# Side-chain changes in a minibinder against an HTH hxlR-type protein

The target is an HTH hxlR-type domain-containing protein.

Target sequence: MQRKTFADAECPIARSLERVGEWWSILIMRDALQGLRRFDEFSRSLDIAPNMLTRRLNALVEAGLLERQPYSQRPLRYQYVPTAKGEDFRVVLMAFVAWGNRHYAEEGQSVQLVERTSGRPVRSFMAALADGRTVPLEQCTVQAGPAASEEMRQRLAAMPERSELPAR

Starting minibinder: SNSEEFEALVDEFGDAAMDMMAAIANAFLNPTEETERQAEEARAALTEAMSKLDSFVEENGGDDIEDDDEARSNYSGAKHLFALLT

In silico complex, binder last:
């Protein structure tokens, strides 16, 4: 059955995403990046059957997003810790929280992004450019990369250049 | 069967959730009226897919779902993911 997406199969967003059943990876990574480590912690948080949780944790270890580490020797017990690759997923989760809070938190914010040291809420995101400058994300855009197909180049060339709205 | 119908609804929810995540990412990285409209459309589809799951469970009783570990897990996961994306 064909999946509808914003872009065809060449889109990096579409290639980064998974079908049903892989969406558990998002929830487990959310919890791991919030500090959960042990199987029983994930099981309690997600109310997920043990055989399903085992499969998903093993898949995340195989993908290099989590690392299985012993934390006790007698008895031998393991925990699951985000790798450097797994820590990079934090920005994806931060984007979801920021989007939901901006558009859908009519009752108030149940979850906030905050600076670790001060507890001050995050208001907006900035992009750090290769030359060291920072710019607002709404001043950034996409373009065809060196590996883009002709179809992708034509699609991107037809897109609006920047946000049409004055503030974001 | 009820089991096959529930699995189809879970698949529909999963597809809508993937579309929603892609739409959010696209709107976040390239905020235009069109990308934001697409995100709103994806949210509406996800909301409808979640409502269908909730209605199925309510109409067919939780006993069948609670007795099937995979079905229970998928319903719980759908609720968690829906809360994350909306």
């Amino acid at each position: 059955m064909q999946r509808k997406t914003f872009a065809d199969a060449e889109c990096p967003i579409a290639r980064s995403l998974e079908r049903v059943g892989e969406w558990w990876s998002i929830l487990i990574m959310r919890d791991a990046l919030q500090g959960l480590r042990r199987f029983d912690e994930f099981s309690r948080s997600l109310d997920i059957a043990p055989n399903m949780l085992t499969r998903r944790l093993n898949a995340l270890v195989e993908a290099g997003l989590l690392e299985r580490q012993p934390y006790s020797q007698r008895p031998l017990r393991y925990q699951y810790v985000p790798t450097a690759k797994g820590e990079d997923f934090r920005v994806v989760l931060m984007a979801f929280v920021a989007w939901g809070n901006r558009h859908y938190a009519e009752e108030g914010q149940s979850v906030q992004l905050v600076e670790r040291t001060s507890g001050r809420p995050v208001r907006s995101f900035m992009a750090a450019l290769a030359d060291g400058r920072t710019v607002p994300l709404e001043q950034c855009t996409v373009q065809a990369g060196p590996a883009a197909s002709e179809e992708m180049r034509q699609r991107l060339a037809a897109m609006p250049e920047r946000s049409e709205l004055p503030a974001r | 069967s009820n089991s096959e119908e529930f699995e189809a609804l879970v698949d529909e929810f999963g597809d809508a959730a993937m579309d929603m995540m892609a739409a959010i990412a696209n709107a976040f990285l390239n905020p235009t009226e069109e990308t934001e409209r697409q995100a709103e459309e994806a949210r509406a589809a996800l909301t409808e897919a979640m409502s269908k799951l909730d209605s199925f469970v309510e109409e067919n009783g939780g006993d069948d779902i609670e007795d099937d570990d995979e079905a229970r897990s998928n319903y719980s996961g759908a609720k968690h993911l829906f809360a994350l994306l909306t």

All structures and effects on binding are computed predictions, with no experimental test behind them.

## 1. A23L

A23L is predicted to be tolerated, without benefit, so the starting sequence remains the working design. The helix 1 alanine only grazes target F6, and leucine finds no lasting partner. Elsewhere, binder M18 gains contact with target W23, while binder A27 loses target W99.

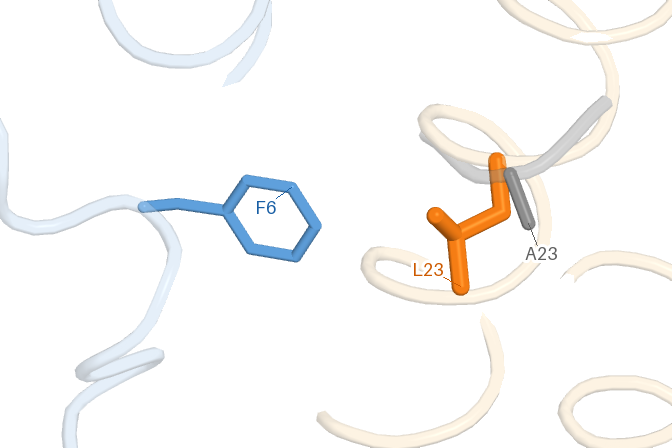
A23L near target F6, with the old side chain in gray, the new one in orange and the target in blue. In every panel, a dashed line is a polar contact in that particular model; a bond that most other predictions lack is treated as absent in the text.

## 2. E33D

E33D leaves predicted binding about the same and is not kept. Neither glutamate nor the shorter aspartate steadily engages the target from this helix 2 position, which probably explains the indifference.

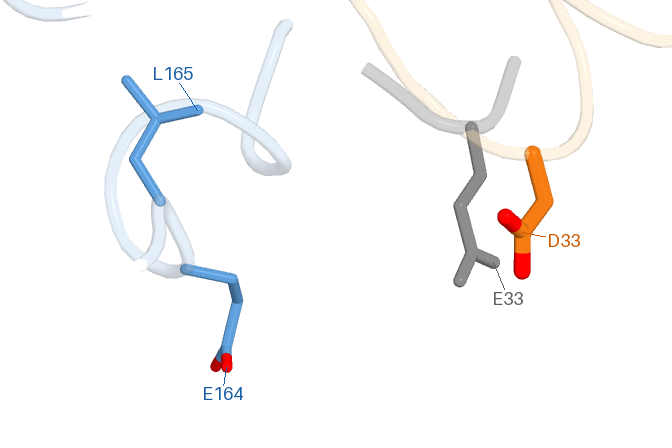
E33D with target E164 and L165.

## 3. A25L

The A25L mutant outperforms the starting sequence in silico and becomes the working design. Alanine in helix 1 reaches only target I13, whereas leucine also meets V92 and F96. Binder M18 picks up target W23 as well. The larger side chain probably fills hydrophobic space that a methyl group leaves open.

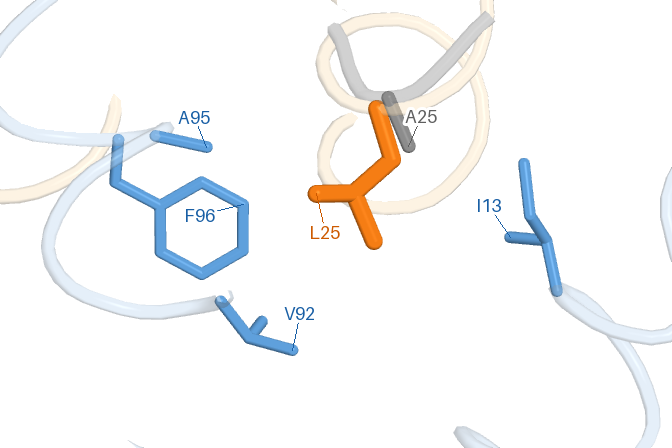
A25L among target I13, V92, A95 and F96.

## 4. H80Q

With H80Q, the binder is predicted to bind more tightly, and the change joins A25L in the working design. Glutamine in helix 4 keeps histidine's contacts with target L27 and L46 and adds a hydrogen bond to the L46 backbone. Binder S76 now lies against target D47 and hydrogen-bonds to it, while binder E70 forms a salt bridge with target R55. The flexible amide may suit this backbone better than a rigid ring does, helping the helix settle.

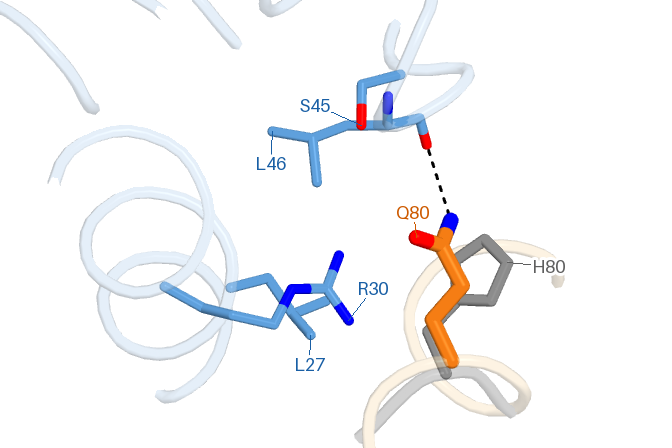
H80Q with target L27, R30, S45 and L46.

## 5. E40D

E40D ranks level with the working design and is set aside. The helix 2 glutamate rests against target Y104 and hydrogen-bonds to it, while the shorter aspartate hardly reaches that tyrosine. The bond appears to contribute little.

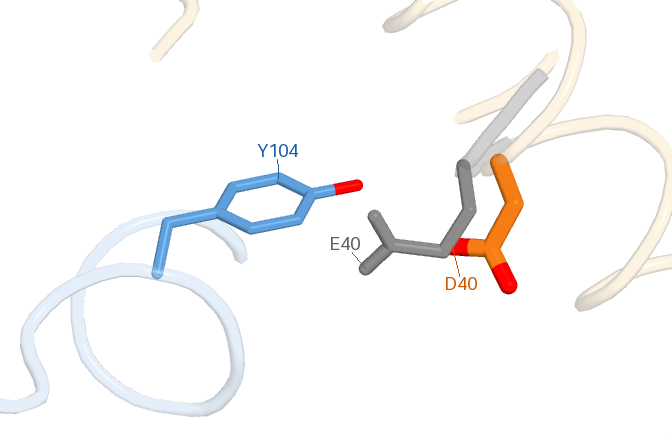
E40D beside target Y104.

## 6. R43L

Predicted binding is essentially unchanged by R43L, so arginine stays. Both side chains lean on target Y104 from helix 2, suggesting that this contact depends more on nonpolar surface than on charge.

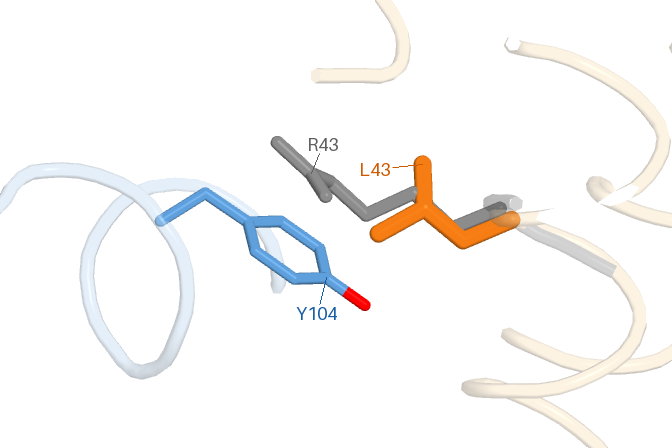
R43L beside target Y104.

## 7. A22S

A22S is neutral in silico and is not carried forward. Serine, like alanine, only skims target I13 and L17 from helix 1, and its hydroxyl gains no hydrogen bond to the target.

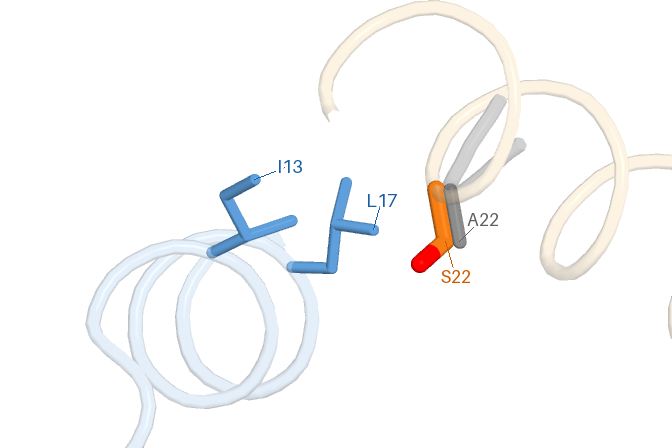
A22S near target I13 and L17.

## 8. G77Q

The G77Q mutant underperforms the working design in silico and is dropped. Glycine in helix 4 lightly brushes target W23, W24 and L27. Glutamine makes fuller contact with target W23, L27 and I48, and binder F13 also reaches W23, but binder N74 loses its hydrogen bond to target W24. A side chain here may prevent the helix from sitting as closely as glycine allows.

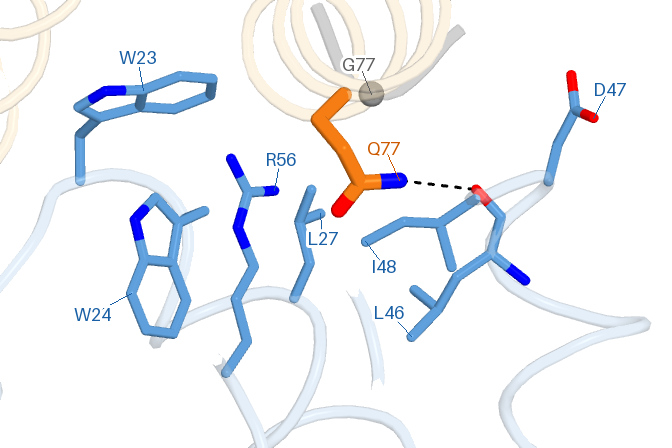
G77Q among target W23, W24, L27, I48 and their neighbors.

## 9. E40A

E40A is predicted to be tolerated but brings no gain, and the working design stands. Alanine gives up the hydrogen bond to target Y104 and most of the contact with it. Together with E40D, this suggests that neither glutamate's reach nor its charge is needed.

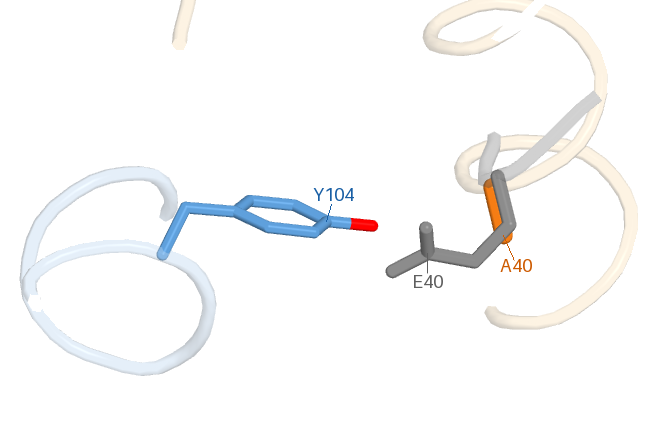
E40A beside target Y104.

## 10. G77T

Predicted binding is weaker with G77T, so glycine is retained. Where glycine makes only glancing contact, threonine presses against target W23 and W24 and hydrogen-bonds to target R56. Binder N74 trades its hydrogen bond with target W24 for one with R56, and binder F13 and D69 reach target W23 and A49, respectively. However, binder E70 loses its salt bridge to target R55, and binder S76 its hydrogen bond to target D47. As with glutamine, added bulk seems to disturb the seating of helix 4.

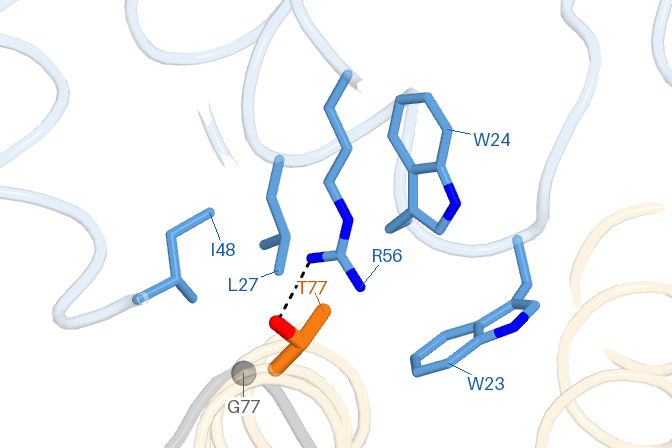
G77T with target W23, W24, L27, I48 and R56.

## 11. F28L

The F28L mutant ranks about the same as the working design and is not adopted. Phenylalanine in helix 1 touches target A95, F125 and L137. Leucine keeps A95 but exchanges the others for target W99, so one hydrophobic arrangement may compensate for the other.

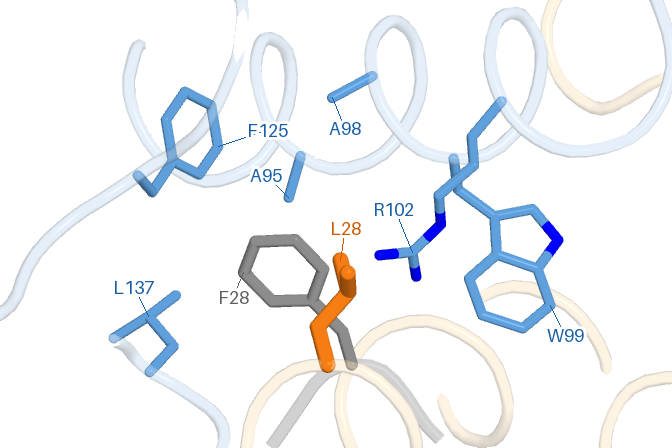
F28L among target A95, W99, F125, L137 and their neighbors.

## 12. L81Y

L81Y is predicted to be severely damaging and is discarded. The helix 4 leucine nestles against target W23, I26 and L27. Tyrosine keeps these partners and adds hydrogen bonds to the backbone of target E22 and W23, but the surrounding contacts rearrange. Binder V10 and F13 meet target W23, while binder M18 leaves it for target G21. Binder E70 loses its salt bridge to target R55, and binder N74 its hydrogen bond to target W24. The ring is probably too large for the site, costing more than its new bonds return.

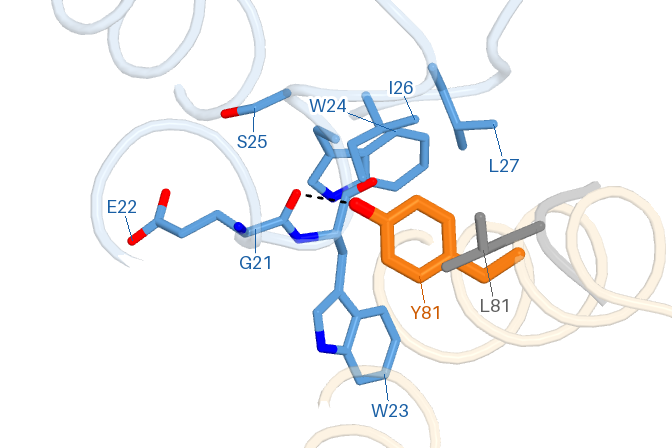
L81Y with the target stretch from G21 to L27.

## 13. M21I

M21I makes no appreciable difference to predicted binding, and methionine stays. From helix 1, isoleucine preserves the contacts with target I26 and F96 and adds target L17. This hydrophobic patch seems to accept flexible and branched side chains alike.

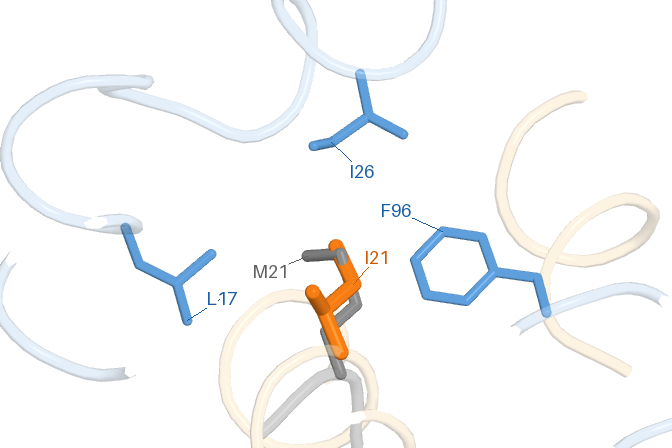
M21I among target L17, I26 and F96.

## 14. R43I

In silico, R43I performs on a par with the working design, which is retained. Isoleucine keeps arginine's contact with target Y104 and also reaches target W99. Binder F13 gains target W23, and binder M18 gains target E22. The contacts do not explain why these additions bring no benefit.

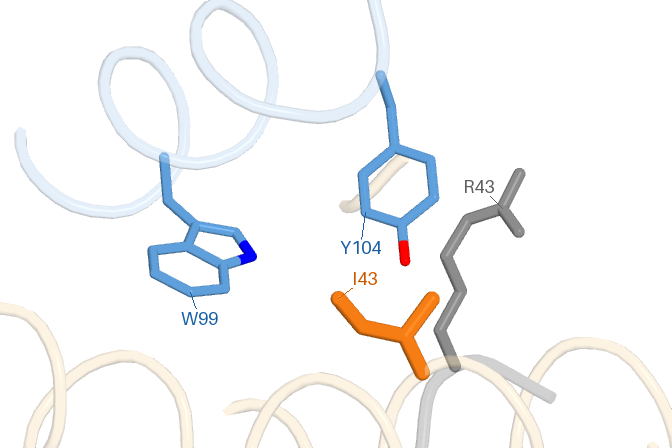
R43I with target W99 and Y104.

## 15. E70W

The E70W mutant is predicted to bind about as tightly as the working design and is not kept. Tryptophan in helix 4 maintains contact with target M52 but cannot form glutamate's salt bridge to target R55. Binder F13 and D69 meet target W23 and A49, respectively, and binder R72 hydrogen-bonds to the backbone of target D47. These gains may offset the lost salt bridge, or the bridge may matter little.

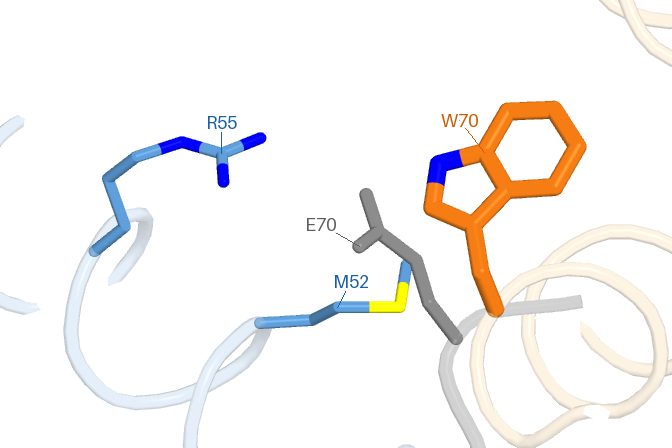
E70W beside target M52 and R55.

## 16. E36V

E36V is predicted to be tolerated, with no advantage, so glutamate remains. It lies against target W99 from helix 2, whereas valine has no persistent target contact. That interaction appears dispensable.

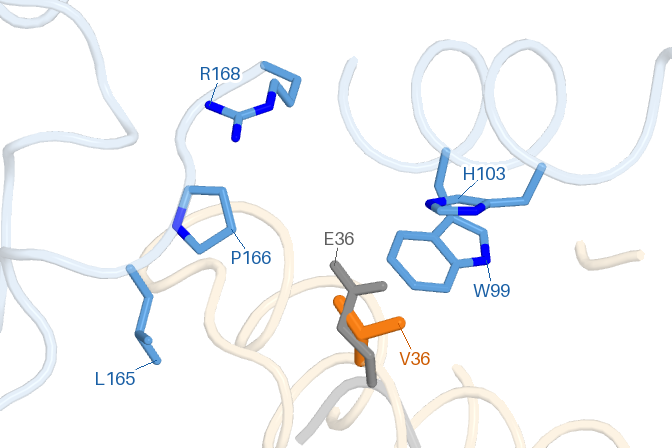
E36V with target W99, H103, L165, P166 and R168.

## The resulting design and what the predictions favor

The best design is A25L+H80Q. It ranks far higher than the starting sequence in silico, and its interface is predicted with confidence.

Final sequence: SNSEEFEALVDEFGDAAMDMMAAILNAFLNPTEETERQAEEARAALTEAMSKLDSFVEENGGDDIEDDDEARSNYSGAKQLFALLT

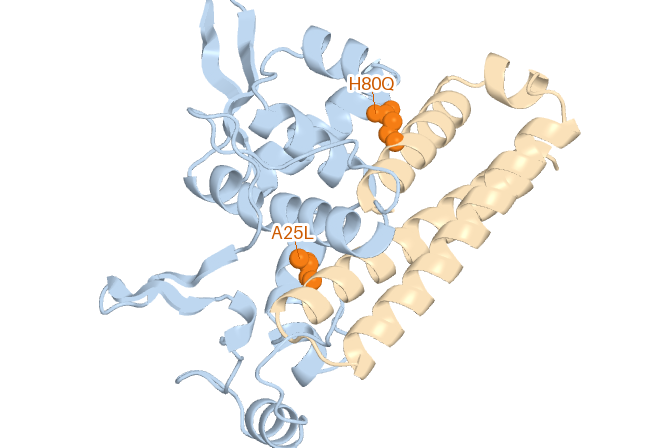
The whole final complex, with the target pale blue, the binder pale orange and the A25L+H80Q side chains as orange spheres.

The predictions favor a hydrophobic face on helix 1, where binder M18, M21, I24, L25 and F28 cover a target surface that includes I13, L17, I26, V92, A95 and F96. Leucine is preferred to alanine at binder position 25, while isoleucine at 21 and leucine at 28 are tolerated.

On helix 4, they favor glutamine over histidine at position 80, where it can hydrogen-bond to the backbone of target L46, along with glycine at 77 and leucine at 81. Extra bulk near target W23 is best avoided: glutamine or threonine at 77, and especially tyrosine at 81, weaken predicted binding despite adding contacts. Each also loses the hydrogen bond from binder N74 to target W24, though no mutant isolates its contribution.

Helix 2 is more permissive, with the changes at binder positions 33, 36, 40 and 43 all predicted to be neutral. The modeled interface appears to rest mainly on filling the hydrophobic surface under helix 1 and letting helix 4 sit close enough to keep its hydrogen bonds.